Recognition of Gp53 by a minibinder

A protein surface that mixes charged and nonpolar side chains poses a double problem: a partner must cover the nonpolar parts while compensating any charged group that it takes out of water. The target here, Gp53 or a portion of it, presented such a surface, largely helical and rich in arginine. The effects on binding described below were estimated from modeled structures, and none was tested by experiment.

The target sequence was: MTTIDITTLTTIERSIILYAESCSVDYGGLLEGMRMNDDDLTALRKFQDAGLLSFGRIPAKLLGPLSDFGRKPTYWITFTDDAWQLAHALRRQRAARGSASRTKVDEVLAEREAA

The starting minibinder, 94 residues long, was: MSYEEAVRLVKRILERLGYDEREVLRPRRVASNIIELAGVPLKSRSGRDYIVTFHLFEEDGEYEVYVSFIPHGGGFSYESIIDIYAEDLEERLR

A model of the two together, with the target as the first chain:
Amino acid sequence: MTTIDITTLTTIERSIILYAESCSVDYGGLLEGMRMNDDDLTALRKFQDAGLLSFGRIPAKLLGPLSDFGRKPTYWITFTDDAWQLAHALRRQRAARGSASRTKVDEVLAEREAA
Amino acid sequence: MSYEEAVRLVKRILERLGYDEREVLRPRRVASNIIELAGVPLKSRSGRDYIVTFHLFEEDGEYEVYVSFIPHGGGFSYESIIDIYAEDLEERLR
């Protein structure tokens, strides 16, 4: 089992890996270039070079057919097992922060109920 | 907790959030010890869209459930994601 120390990840690296994981769950592994800057892409390439994931540009002819639900994907991504483990470790650490997460959830839920 | 207990907990949360678990529960193993159970949309009153995902993590025959509120649309940052244990979320829904 390959283990990557999440304490060595930059803020940008943590952010993009969680975004990419969410797209792997909810959007078939398609990423919106409009949500990523050059630093985000550099982080993805670093992860790819390390063997954690593969990503690339969607061929231009497929951009139209894949645009859907107000989303315009421009990249694809495929996680290895190690990338899933990394993203999960980050989520576990964040859940353990306890009161901050509960406060944010309360705000989201209170706003929903008031609507 | 057991796998069955974890799934029941997620079903209860989904029902309290107003979803039919039969329509949204789609277990998929994504890694040797990680199962994605569901992802559902949620809109706050301020108009922010979230995708709420449910992750099942296995360790030594036992399971933990993590819930993430992931902002959809607009700017995205690490600090905008909300990660919480499913048990804690259930308590907030009571």
């Amino acid at each position: 089992m390959t283990t990557i120390d999440i304490t060595t990840l930059t803020t940008i690296e943590r952010s993009i890996i969680l975004y990419a994981e969410s797209c792997s769950v909810d959007y078939g592994g398609l990423l919106e270039g409009m949500r990523m800057n050059d630093d985000d892409l550099t982080a993805l390439r670093k992860f790819q070079d390390a063997g954690l994931l593969s990503f690339g540009r969607i061929p231009a002819k497929l951009l139209g057919p894949l645009s859907d639900f107000g989303r315009k994907p421009t990249y694809w991504i495929t996680f290895t097992d190690d990338a899933w483990q990394l993203a999960h470790a980050l989520r576990r650490q964040r859940a353990a922060r306890g009161s901050a997460s509960r406060t944010k959830v309360d705000e989201v839920l209170a706003e929903r109920e008031a609507a | 907790m057991s796998y069955e207990e974890a799934v029941r907990l997620v079903k209860r949360i989904l029902e309290r959030l107003g979803y039919d678990e039969r329509e949204v529960l789609r277990p998929r193993r994504v890694a040797s010890n990680i199962i994605e159970l569901a992802g559902v949309p949620l809109k706050s009153r301020s108009g922010r869209d979230y995708i709420v995902t449910f992750h099942l993590f296995e360790e030594d025959g036992e399971y933990e459930v993590y819930v993430s509120f992931i902002p959809h649309g607009g700017g995205f940052s690490y600090e905008s994601i909300i990660d919480i244990y499913a048990e804690d979320l259930e308590e907030r829904l009571r």

Each round compared a variant with the baseline, the best design up to that point. Mutations were carried forward only when the variant became the new baseline.

Round 1 made D83H in the binder's fifth strand, where the aspartate formed salt bridges with target R91 and R94 and lay against A95. The variant was predicted to bind more weakly. Histidine kept the packing and a backbone hydrogen bond to target S101 but lost the salt bridges, suggesting that negative charge mattered beside these arginines.

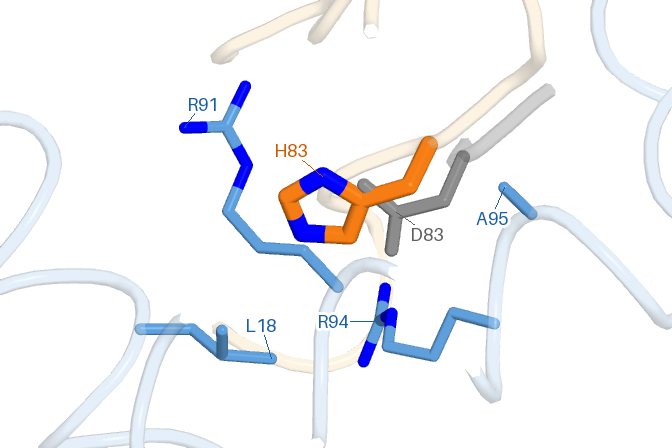
D83H beside target R91, R94 and A95, with the old side chain in gray, the new one in orange and target residues in blue. Each close-up shows one of several predicted models, with close polar atoms joined by dashes; the text goes by what most predictions agree on, which may be fewer bonds.

Round 2 tested H55R in the third strand, replacing a histidine hydrogen-bonded to target E21. Predicted binding was essentially unchanged. Arginine formed a salt bridge with E21 but also approached target R91, so attraction and repulsion may have canceled.

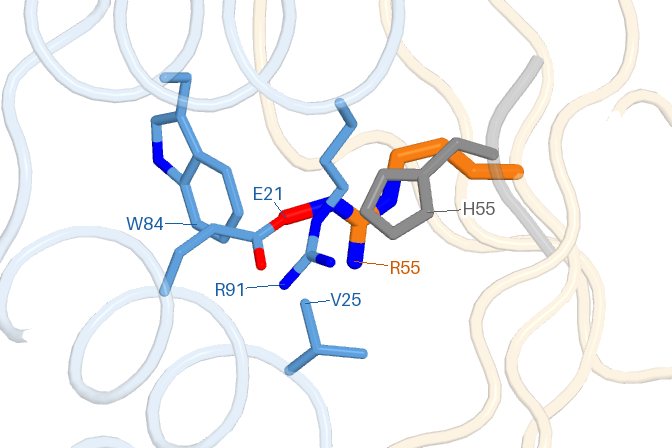
H55R near target E21, V25, W84 and R91.

In round 3, R92L altered the binder's second helix, where the arginine paired with target D106 and rested on V105 and the like-charged R102. By the model, the variant was about as likely to bind as the baseline. Leucine preserved the packing, and binder E91 now paired with target R102, perhaps offsetting the lost salt bridge.

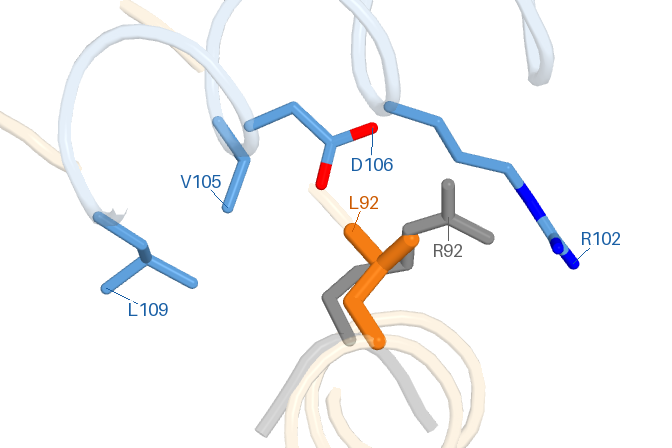
Binder R92L beside target R102, V105 and D106.

Round 4 combined R28G in the first strand with I81V in a loop. The arginine had hydrogen-bonded to the backbone of target S24, and the isoleucine had touched target L18 and R94. The prediction hardly moved. Glycine made no lasting contact and valine kept only a backbone hydrogen bond to R94, so the contacts did not explain this tolerance.

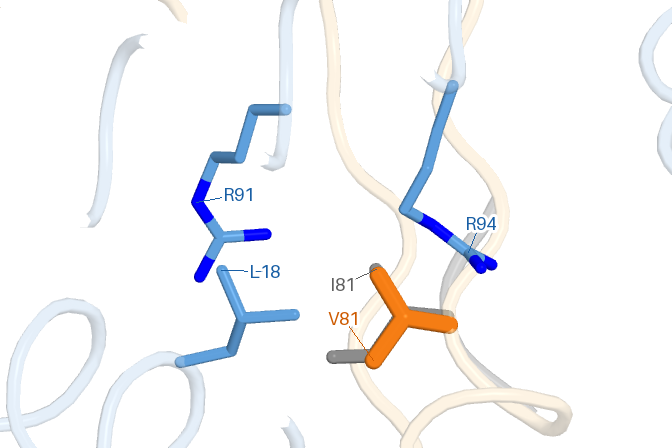
I81V near target L18, R91 and R94.

Round 5 introduced G39S in the second strand, at a glycine with no persistent target contact. The variant was a better predicted binder and became the baseline. Serine lay against target D26 and hydrogen-bonded to it, while the backbone of binder G73 gained a bond to target R35. Offering the carboxylate a small hydrogen-bond donor plausibly helped.

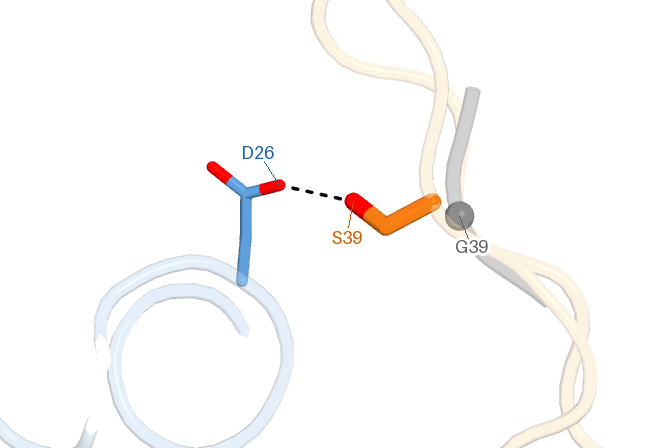
G39S beside target D26.

Round 6 paired I34S in the second strand with I70H in the fourth. The first isoleucine had touched target W84 and H88, the other S22. Modeled binding stayed about level. Serine hydrogen-bonded to H88, and histidine reached target Y19 as well as S22, gains that may have merely balanced the packing surrendered at W84.

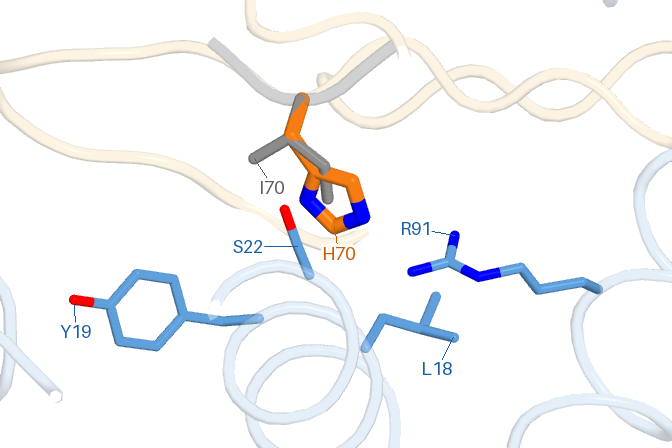
I70H near target L18, Y19 and S22.

Round 7 made N33Y in a loop and E36F in the second strand. The asparagine had hydrogen-bonded to target Q85, and the glutamate had leaned on target V25. The result was neither a better nor a poorer predicted binder. Tyrosine lay against Q85 and bonded to the backbone of target D81, while phenylalanine stayed on V25, apparently an even exchange.

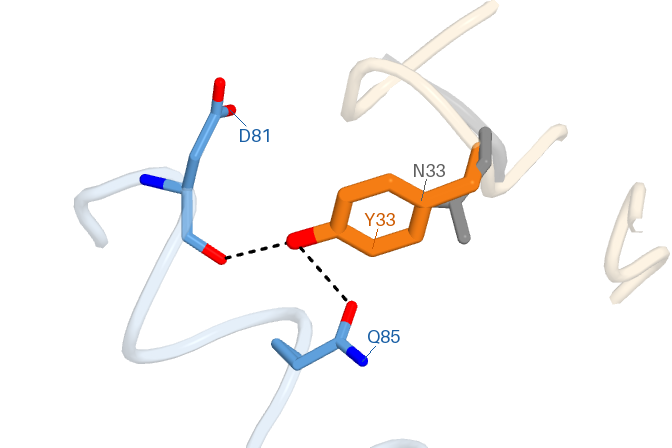
N33Y beside target D81 and Q85.

In round 8, F69R replaced a fourth-strand ring that covered target V105 and V108. Expected affinity changed little. Arginine retained V108 and hydrogen-bonded to the backbone of target E107. Its long aliphatic stem probably stood in for part of the ring.

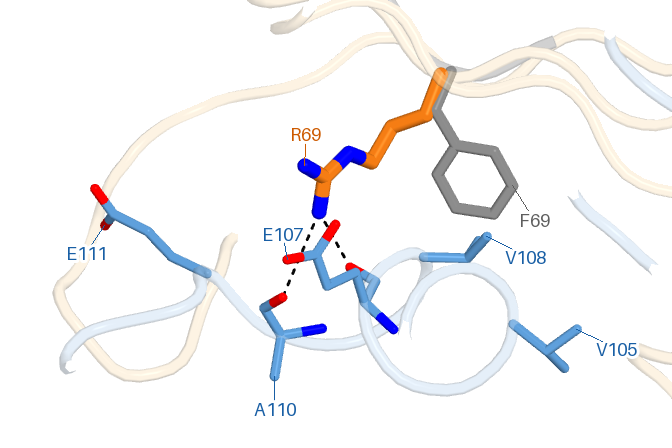
F69R near target V105, E107 and V108.

Round 9 tested Y85L in the fifth strand, where the tyrosine rested on target A95. By the model, this variant was less likely to bind. Leucine only grazed A95, and the backbones of binder P71 and G73 lost their hydrogen bonds to target R35. Alanine projects little from a helix, and leucine may have lacked the shape to cover it.

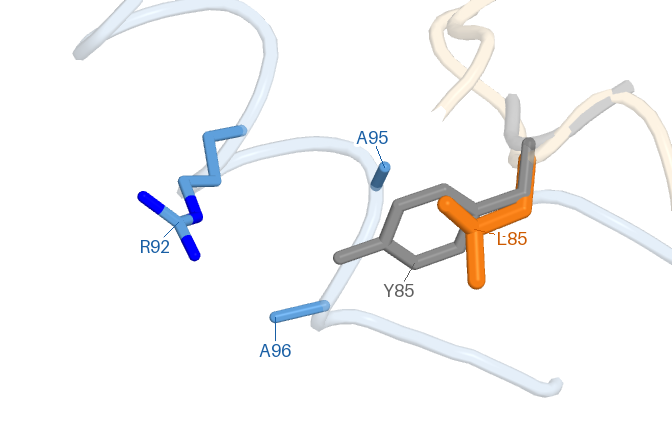
Y85L beside target R92, A95 and A96.

Round 10 made Y78E in a loop, at a tyrosine spread across target T11, R14, S15, L18 and R94. The variant was predicted to bind more tightly, and Y78E joined G39S in the baseline. Glutamate kept a backbone hydrogen bond to R94 and formed salt bridges with R14 and R94. Between these arginines, complementary charge seemed to be worth more than broad aromatic contact.

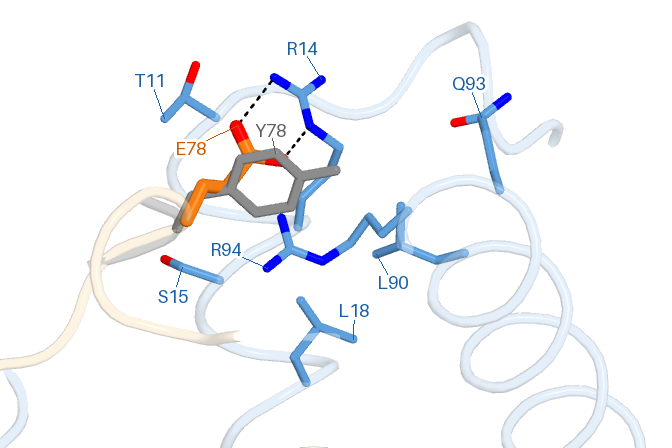
Y78E among target T11, R14, S15, L18 and R94.

Round 11 combined E78D, shortening the glutamate that bridged target R14 and R94, with Y85D, replacing the tyrosine now lying on target A95 and A96. The variant was a far poorer predicted binder. Binder D78 held R94 but no longer reached R14, and D85 scarcely met the target. Either loss could have contributed, and their shares could not be separated.

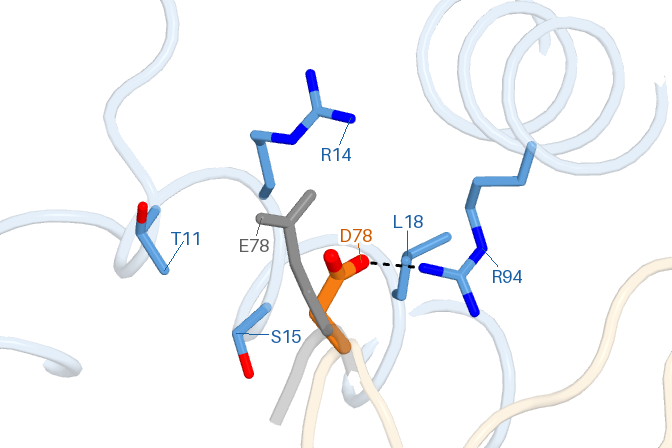
E78D near target R14, S15 and R94.

In round 12, Y85D was paired with Y66H in the fourth strand. Binder Y66 had hydrogen-bonded to target R92 and touched both it and A95, while binder Y85 covered A95 and A96. Predicted binding was much weaker. Histidine kept only the packing against R92, and aspartate again made marginal contact. Uncovering the alanine patch was a plausible cause shared with the previous round, although Y85D was never tested alone.

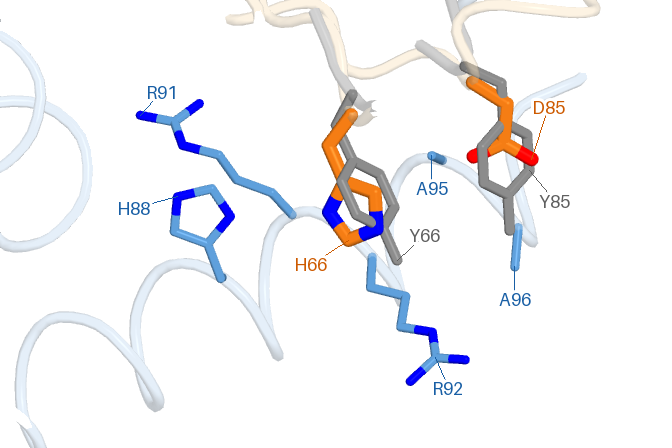
Y66H and Y85D beside target H88, R91, R92, A95 and A96.

Round 13 brought together E36V and I81F. The glutamate had touched target V25 and W84, close to the like-charged E21, and the isoleucine had touched target L18. The model made this variant more likely to bind, and both mutations entered the baseline. Valine kept V25 without the repulsion, while phenylalanine spanned target L18 and Y19. Neither mutation was isolated, but removing the same charge in round 7 had brought no gain, which hinted at a contribution from the new ring.

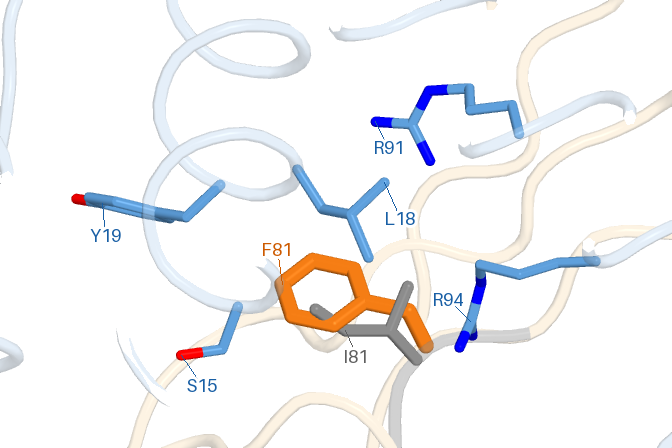
I81F near target L18, Y19 and R94.

Round 14 made F81E, exchanging that ring on target L18 and Y19 for a carboxylate. A poorer predicted binder resulted. Glutamate gained a salt bridge with target R91 but gave up the packing. Despite the nearby arginines, this position appeared better suited to a nonpolar side chain.

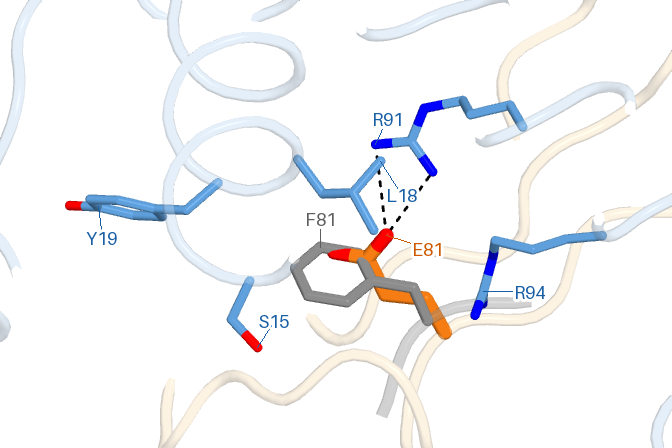
F81E near target L18, Y19, R91 and R94.

Round 15 tested R28Q, at an arginine by then hydrogen-bonded to the backbone of target V25. The variant was predicted to bind more weakly. Glutamine found no stable partner, and binder S32 lost its bond to target Q85. Those losses may have mattered, but R28G had been tolerated alongside I81V, so any need for arginine seemed to depend on context.

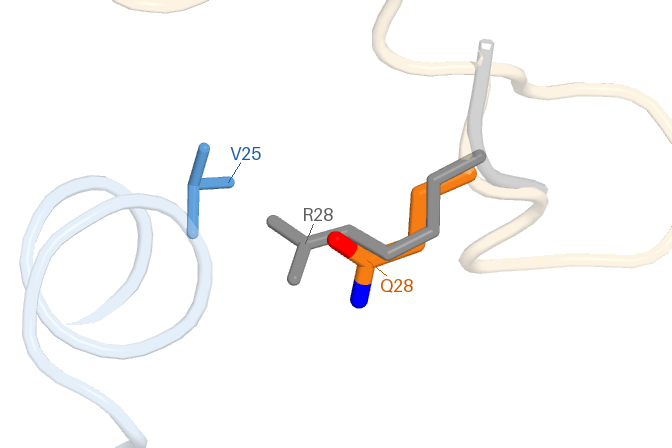
R28Q beside target V25.

Round 16 combined G73S, at a loop glycine whose backbone bonded to target R35, with Y85F, at the tyrosine on target A95 and A96. By the model, the variant was far less likely to bind. The binder shifted on the target, leaving serine only brushing R35 and phenylalanine without a consistent contact. The loop may have needed glycine's conformational freedom, the tyrosine its hydroxyl, or both.

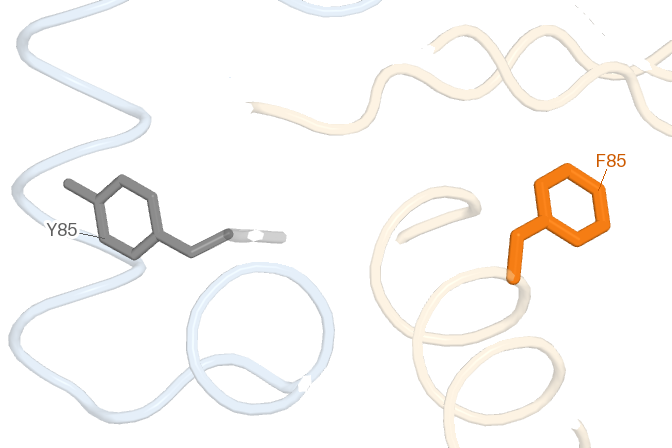
Y85F, with the baseline binder superimposed on the variant's pose and no target residue near enough to draw.

Round 17 made F57W in the third strand, where the phenylalanine lay against target R92. Predicted binding remained much the same. Tryptophan kept that contact and added target H88, but the smaller ring apparently sufficed.

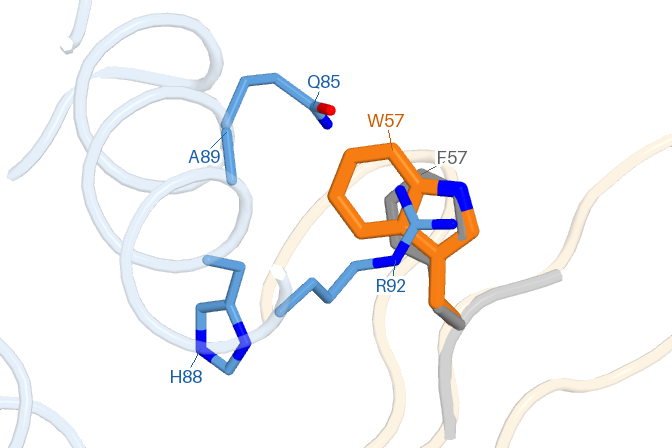
F57W near target Q85, H88, A89 and R92.

The best design overall was the baseline set in round 13, a far better predicted binder than the start. It carried E36V, G39S, Y78E and I81F, and its interface was modeled with confidence.

Its sequence was: MSYEEAVRLVKRILERLGYDEREVLRPRRVASNIIVLASVPLKSRSGRDYIVTFHLFEEDGEYEVYVSFIPHGGGFSEESFIDIYAEDLEERLR

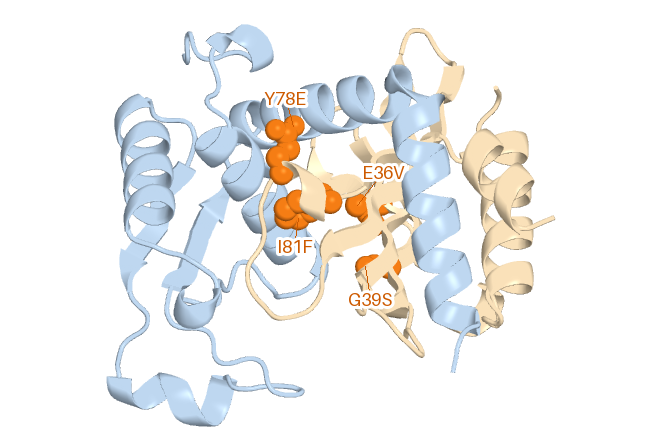
The whole final complex, with the target in pale blue, the binder in pale orange and side chains that differ from the start as orange spheres.

The predictions favored a binder that placed negative charge precisely: glutamate at position 78, long enough to reach target R14 as well as R94, and aspartate at 83, against target R91 and R94. Close by, they favored aromatic cover, with binder F81 over target L18 and Y19 and binder Y85 over target A95 and A96. On the second strand, the preferred design offered serine at 39 to target D26 and valine at 36 to target V25. Binder positions 55, 57, 69 and 92 tolerated the substitutions tried.

The predictions disfavored removing the charge at binder position 83, adding an acid at 81 and putting glutamine at 28. Every variant that replaced binder Y85 also fared worse, most severely when E78, Y66 or G73 changed with it, so those residues were safest left intact. In the models, this arginine-rich surface rewarded acidic groups only in particular places, and an extra salt bridge did not make up for uncovering target L18 and Y19.